# Editing a nanobody against a TIGR04076 family protein

The target is a TIGR04076 family protein from a Candidatus Bathyarchaeota archaeon, possibly just one domain of it: MSSKEKYRLVITVKEIRGRCPVYKVGDKITIESPKIIINRTDNLCIHALGAMLSILVPLSHGTSFKQLGLAKKETEKGYIQCLDPGKPYTNGGTVFFEIKREKSLRQTT

The starting binder is a 120-residue nanobody: EVQLVESGGGLVQAGGSLRLSCAASGFTFPIVQTTWYRQAPGKEREWVAAIDINGKTKYADSVKGRFTISRDNSKNTVYLQMNSLKPEDTAVYYCNVRTAEPDGWYEQYWGQGTQVTVSS

Folding the sequences together gives this model.
């Protein structure tokens, strides 16, 4: 936690199976921990945020996607779903997000 | 009855261009996003371009700068202009729409697809 290196997380809707009340394909959520960057975020589903809360800060500080169970191999991208498992268990659908890490600019102040 | 009809696919040489069309009819609820997907044999279907109700466009990295999505509201038709085509663009291209249903959910509908084959 003493490292000055932080990453921007760009979370993109990769796939929607079934129905969703919030997202369209290609929608983005942008995280510069501890902030959600509103002007770089299309919409934020509170259920999807709940699914991601435990991994957003670790990923922002460089924790491996693979170690968090979000990728098959060591990469700078990973995947997570929303909370809705979709049919046959609900009448909704499942959103699959791709998370990419981008290096943010160092702050000088 | 809801229909999505794709057209414009075919065989083209690498470096060439094609324009796909997706004609929509029978929709009673607003279309909030039209998306072109593609699926190559043995691969998962992937989105490549999308346009929303406000005309905002989005592209997958693999096609950015080469493909352009556009809409003609007078014809209820969405187009995909594909330039600088590569053999890896070979796939069945599908049109998908999402509608804002009265219950507040986005429903989705698929066309039957149009084959694009890019030869080297």
């Amino acid at each position: 936690m003493s490292s000055k290196e932080k990453y921007r997380l760009v979370i993109t809707v990769k796939e929607i199976r079934g129905r969703c009340p919030v997202y369209k394909v290609g929608d983005k959520i942008t995280i510069e921990s501890p902030k959600i960057i509103i002007n770089r975020t299309d919409n934020l589903c509170i259920h999807a945020l709940g699914a991601m809360l435990s991994i957003l800060v670790p990923l922002s500080h460089g924790t491996s996607f693979k170690q968090l169970g979000l990728a098959k191999k060591e990469t700078e991208k990973g995947y997570i779903q929303c909370l809705d498992p979709g049919k046959p268990y609900t009448n909704g659908g499942t959103v699959f997000f791709e998370i990419k890490r981008e290096k943010s600019l160092r702050q000088t102040t | 009855e809801v229909q999505l009809v794709e057209s414009g696919g075919g065989l083209v040489q690498a470096g060439g261009s094609l324009r796909l069309s997706c004609a929509a009819s029978g929709f009673t609820f607003p279309i909030v996003q039209t998306t072109w997907y593609r699926q190559a044999p043995g691969k998962e279907r992937e989105w490549v371009a999308a346009i929303d109700i406000n005309g905002k466009t989005k592209y997958a990295d693999s096609v950015k700068g080469r493909f352009t999505i556009s809409r003609d509201n007078s014809k209820n038709t969405v187009y995909l202009q594909m330039n600088s085509l590569k053999p890896e663009d070979t796939a069945v291209y599908y049109c998908n729409v999402r509608t804002a249903e009265p219950d507040g959910w986005y429903e989705q509908y698929w066309g039957q697809g149009t084959q694009v084959t890019v030869s080297s």

Numbering runs sequentially along each chain, with no antibody scheme. The site centres on the target loop from G18 to V25, together with flanking strand residues such as I16, G26 and D27, and nearby D42, G92 and K100. The binder's CDR3 lies along this loop, with D103 and E107 paired to target R19. CDR1 meets target K24 and V25, while CDR2 and the framework add packing and salt bridges beyond them.

Nothing here is measured in a lab: the structures and the effect of every edit are computed predictions. Each trial is compared with the template, the best design up to that point.

## CDR3 around target R19 and P21

Trial 1 makes W105->Y, which is expected to enhance affinity. The tryptophan lies against target R19, C20, P21 and G92, and the tyrosine covers the same residues, while binder R98 loses its packing on target I16. Proline, glycine and the stem of an arginine make a good surface for a flat ring. The smaller ring may sit there more comfortably, though the contacts do not explain the gain. Y105 joins the template.

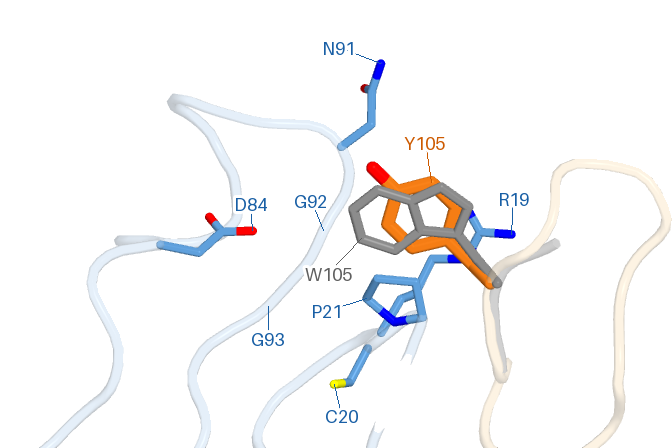
W105->Y beside target R19, C20, P21, N91 and G92, with the old side chain gray, the new one orange and target residues blue. These views use one predicted model apiece and draw its polar contacts as dashes; the discussion ignores those that don't recur across predictions.

In trial 2, Y105->N is predicted to diminish binding sharply. The complex no longer settles into a reliable arrangement, so no new contacts can be read. A short amide probably cannot replace the broad face that tyrosine offers the target loop.

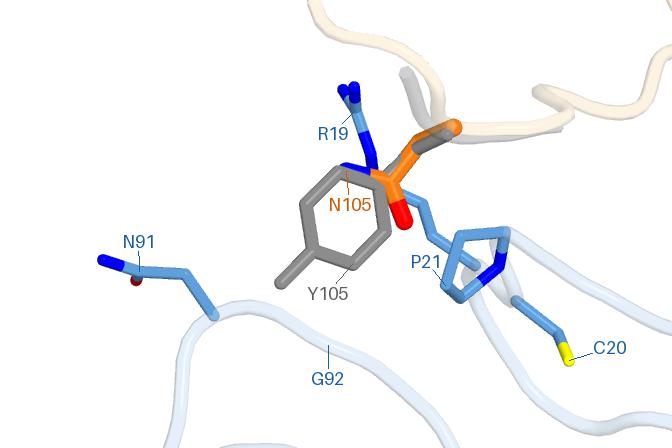
Y105->N with target R19, C20, P21, N91 and G92.

For E107->R, trial 3, the predicted effect is strongly negative. The glutamate both packs against target R19 and forms a salt bridge with it, whereas arginine leaves the binder's placement uncertain. The likely cause is that an attractive pair gives way to two neighbouring positive charges.

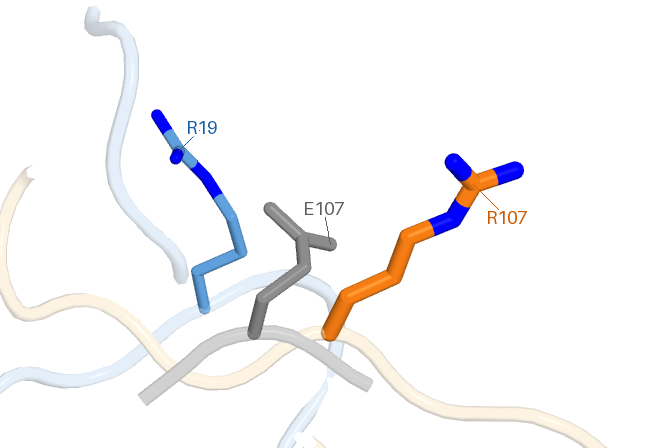
E107->R with target R19.

Trial 4 tries Y105->I, and this is expected to reduce affinity greatly. The tyrosine's packing on the target loop gives way to no dependable model of the complex. Hydrophobicity alone seems insufficient here, perhaps because a branched side chain lacks the reach and flatness of a ring.

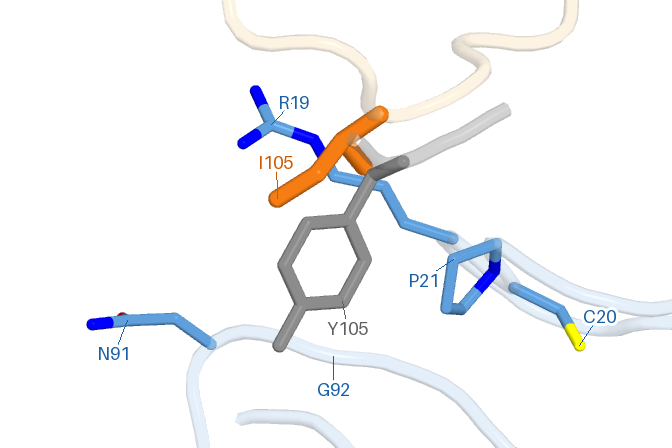
Y105->I with target R19, C20, P21, N91 and G92.

## CDR1 and CDR3 along the target's I16 to V25 stretch

Q33->F, in trial 5, has a large negative predicted effect. The glutamine rests on target K24 and hydrogen-bonds to the backbone of V25. Phenylalanine cannot make that side-chain bond and adds bulk, which may be why no trustworthy complex emerges.

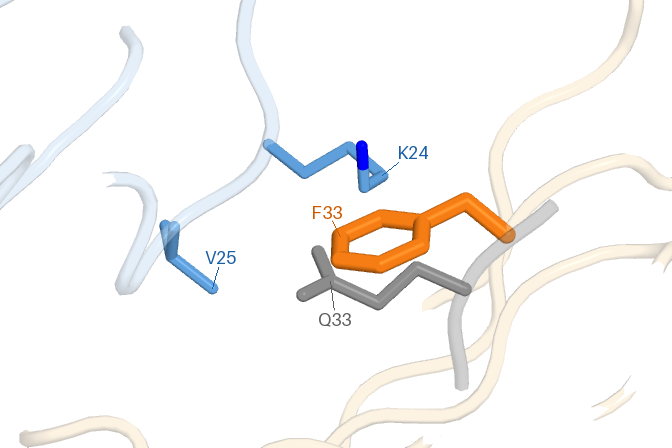
Q33->F with target K24 and V25.

Trial 6, Y106->F, leaves predicted binding about the same. Both residues make a backbone-to-backbone hydrogen bond with target C20 and pack on V22, Y23 and K24, and phenylalanine also touches P21. The hydroxyl therefore appears dispensable. With no clear gain, the template keeps Y106.

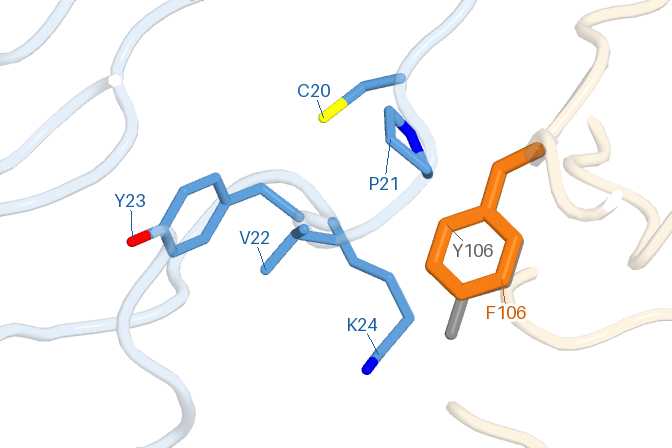
Y106->F with target C20, P21, V22, Y23 and K24.

In trial 7, Q33->W is expected to reduce affinity severely. As with phenylalanine, the docking becomes too uncertain to interpret. Tryptophan does carry a hydrogen-bond donor, but on a large rigid ring that presumably cannot follow glutamine past target K24 to the V25 backbone.

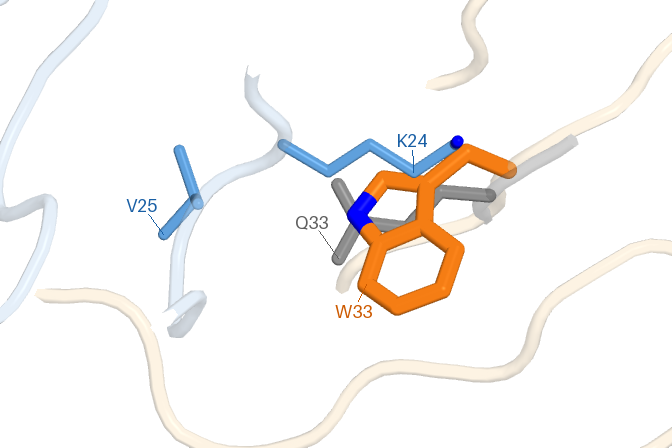
Q33->W with target K24 and V25.

Trial 8 makes Q108->S, which is predicted to diminish binding substantially. Glutamine hydrogen-bonds to the backbone of target I16 and G18, while serine keeps no consistent contact, probably because it is too short. The neighbours adjust: binder R98 packs on I16 and bonds to the G18 backbone, and binder Q33 gains packing on target V25 as T35 loses it. These shifts do not make up for the loss.

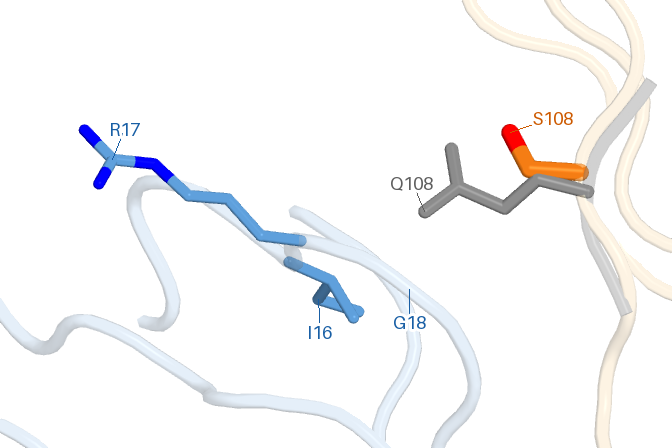
Q108->S with target I16, R17 and G18.

R98->Q, trial 9, is predicted to boost binding. In the template the arginine only grazes target I16 and V25. Glutamine hydrogen-bonds to the backbone of Y23 and V25 and packs on K24. Elsewhere, binder K58 moves its hydrogen bond from the backbone of target G26 to that of V25 and gives up its salt bridge with D42.

An amide can both donate and accept hydrogen bonds, which suits exposed backbone, and removing a positive charge near target K24 may help too. Q98 is carried forward alongside Y105.

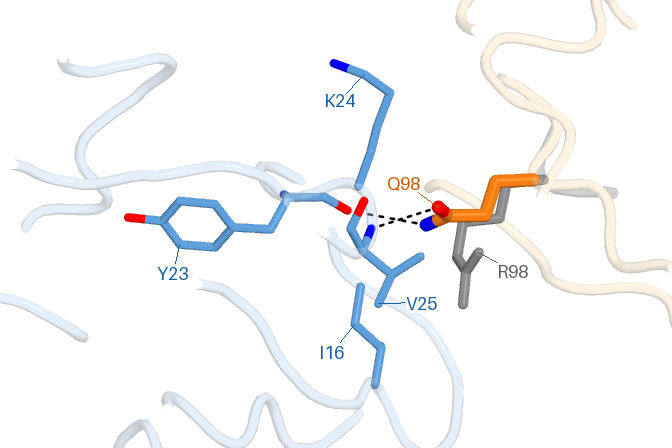
R98->Q with target I16, Y23, K24 and V25.

The predicted effect of T35->M in trial 10 is strongly negative. Methionine packs on target V25 just as threonine does, but binder W47 loses its packing on target K14 and G26, and the hydrogen bond from binder K58 slips back from V25 to G26. The longer side chain seems to disturb a close fit around V25 at its neighbours' expense.

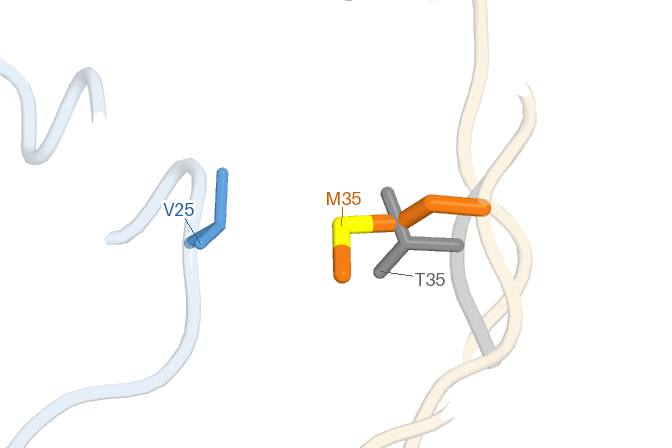
T35->M with target V25.

Trial 11, F29->S, is expected to make little difference to affinity. Neither residue has a lasting contact with the target, which would explain why so large a change in the side chain goes unnoticed at the interface. F29 stays in the template.

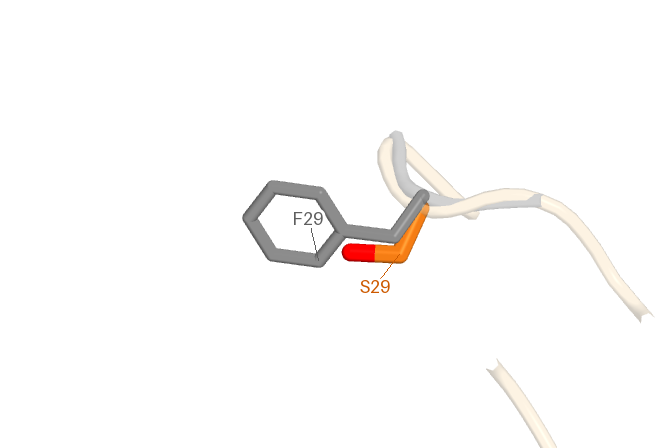
F29->S, with no target residue close enough to be drawn.

In trial 12, Q33->E is predicted to diminish binding greatly. One might expect an acid to suit target K24, yet the complex loses any well-defined arrangement. Glutamate has nearly the shape of glutamine, so size is an unlikely cause. More plausibly, a carboxylate cannot donate a hydrogen bond to the V25 backbone, and its charge is costly to bury.

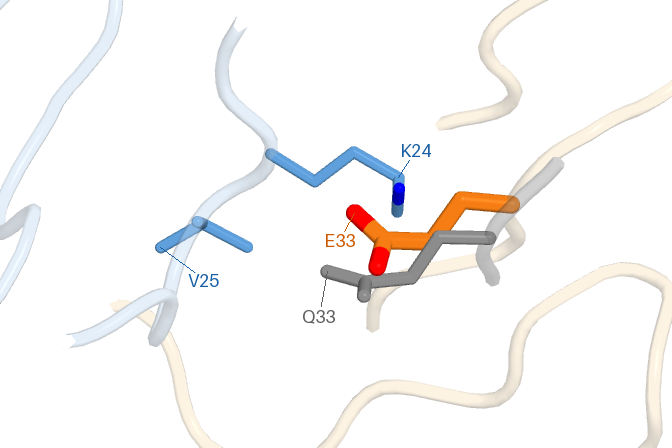
Q33->E with target K24 and V25.

Q33->R follows in trial 13, with a large negative predicted effect. Arginine preserves the packing on target K24 and the bond to the V25 backbone, and adds a salt bridge with D27, but it brings positive charge close to K24. Binder K58 loses its own links to D27 and V25 while regaining D42. Binder T35 comes off V25, and Y106 picks up target P21.

Keeping the backbone bond is evidently not enough. Taken together, the substitutions at position 33 suggest a need for a neutral hydrogen-bonding side chain of modest size.

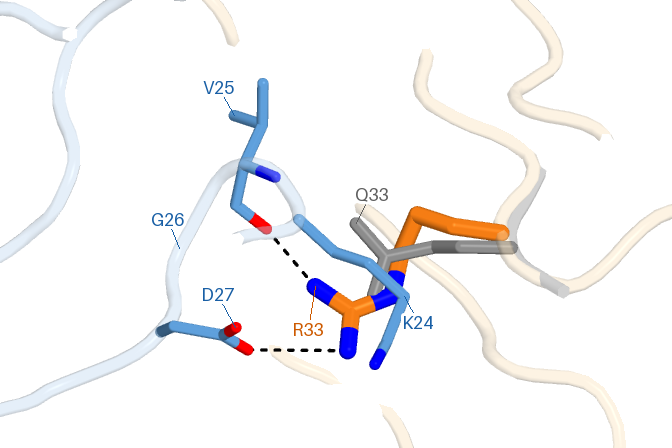
Q33->R with target K24, V25, G26 and D27.

## CDR3 on the target's R19 to K24 loop

Trial 14 makes Y105->D, which is expected to reduce affinity sharply. In the current template the tyrosine spans target R19, C20, P21, N91 and G92. Aspartate forms a salt bridge with R19 but packs only on R19 and P21, and binder W47 loses contact with target K14. As with asparagine and isoleucine, the missing aromatic face is the likely problem, and a new charge pair does not compensate.

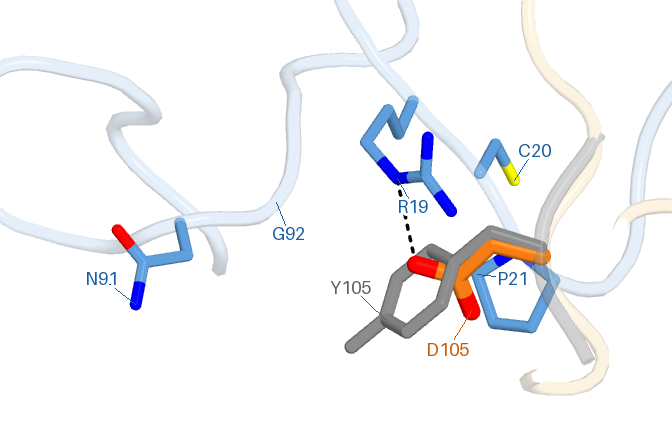
Y105->D with target R19, C20, P21, N91 and G92.

For D103->E, trial 15, the predicted effect is negative. Both acids form a salt bridge with target R19, so the contacts offer no explanation. The extra methylene might add flexibility or suit the CDR3 conformation less well.

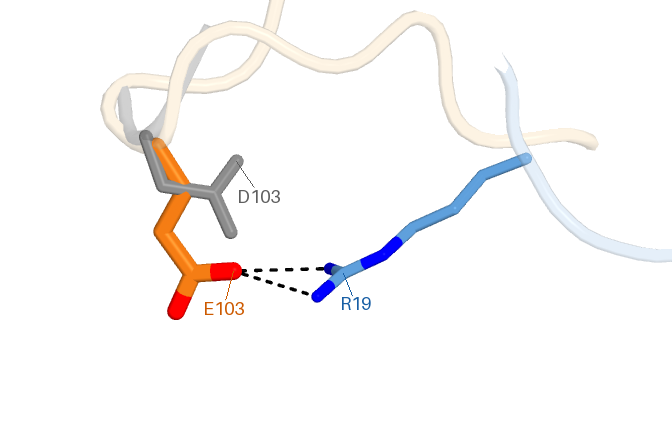
D103->E with target R19.

Y106->G, in trial 16, is predicted to diminish binding. The main-chain hydrogen bond with target C20 survives, since it needs no side chain, but the packing on V22, Y23 and K24 disappears. Binder Q98 also loses its bond to the V25 backbone. Given that phenylalanine is tolerated, the ring seems to be the useful part, both covering the loop and perhaps steadying Q98.

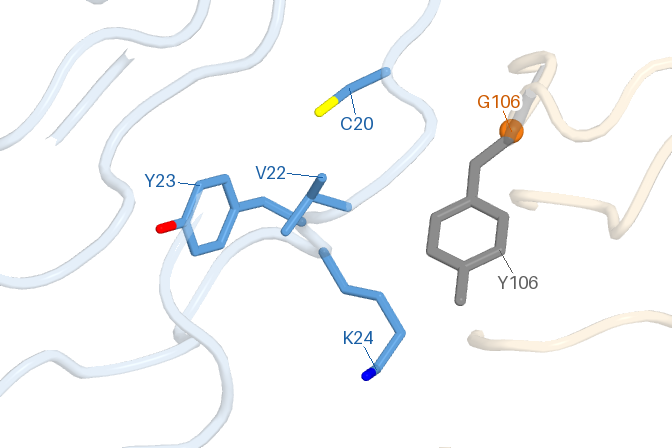
Y106->G with target C20, V22, Y23 and K24.

## CDR2 and CDR1 beside target K24

In trial 17, D52->F is expected to reduce affinity by a wide margin. The aspartate only brushes target K24, whereas phenylalanine packs against it. However, binder T35 loses target V25, Q98 loses its bond to the Y23 backbone, and K58 shifts from V25 to G26 and D42. Binder Y106 gains target P21. The ring may push the interface out of its preferred fit, and the edit also removes a negative charge near the lysine.

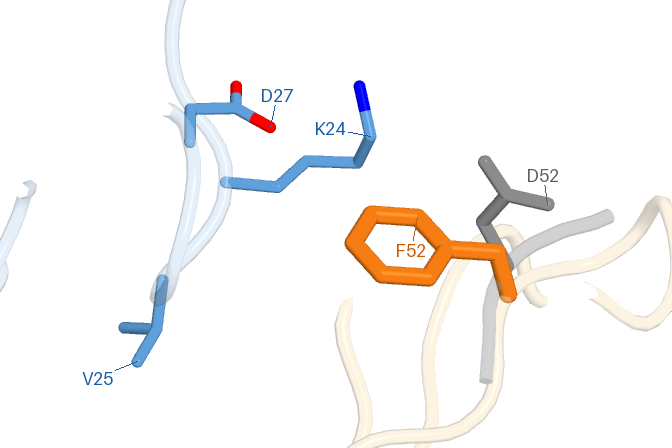
D52->F with target K24, V25 and D27.

Trial 18, V32->I, has a roughly neutral predicted effect. Either side chain packs on target K24, and the only other change is that binder Y106 touches target P21. There appears to be room for another methyl group but little to gain from it, so V32 remains.

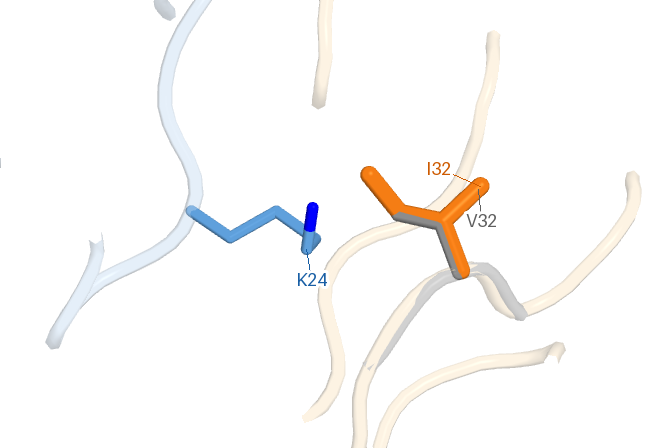
V32->I with target K24.

## The complex as a whole

The best design carries R98->Q/W105->Y. It is expected to have much higher affinity than the starting nanobody, and its interface is modelled with confidence.

Its sequence is: EVQLVESGGGLVQAGGSLRLSCAASGFTFPIVQTTWYRQAPGKEREWVAAIDINGKTKYADSVKGRFTISRDNSKNTVYLQMNSLKPEDTAVYYCNVQTAEPDGYYEQYWGQGTQVTVSS

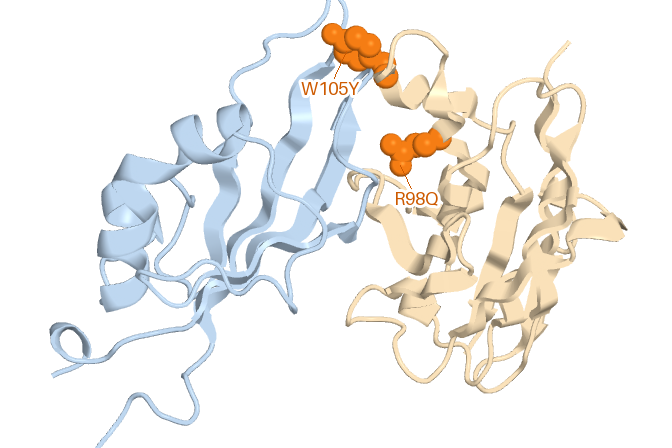
The whole final complex, with the target pale blue, the binder pale orange and the side chains that differ from the start as orange spheres.

## What this target wants from a binder

The predictions favor neutral amides that reach the target's exposed backbone: binder Q33 to V25, Q98 to Y23 and V25, and Q108 to I16 and G18. They also favor aromatic rings along the loop. At binder position 105, tyrosine does best over target R19, C20, P21, N91 and G92, and at 106 either tyrosine or phenylalanine serves against V22 to K24.

Target R19 is best met by acids, with aspartate preferred to glutamate at binder position 103 and glutamate kept at 107. Around target K24 and V25, compact side chains are favored: valine or isoleucine at 32, threonine at 35 and aspartate at 52. The packing of binder Y37 and W47 and the salt bridges from K56, K58 and D61 complete the modelled interface, though no trial edits them.

The predictions argue against extra bulk at 33, 35 or 52, either charge at 33, a positive charge at 107, a short side chain at 108, and loss of the ring at 105 or 106. A new salt bridge or packing contact is a poor trade when it comes at the cost of the backbone hydrogen bonds and ring packing already in place.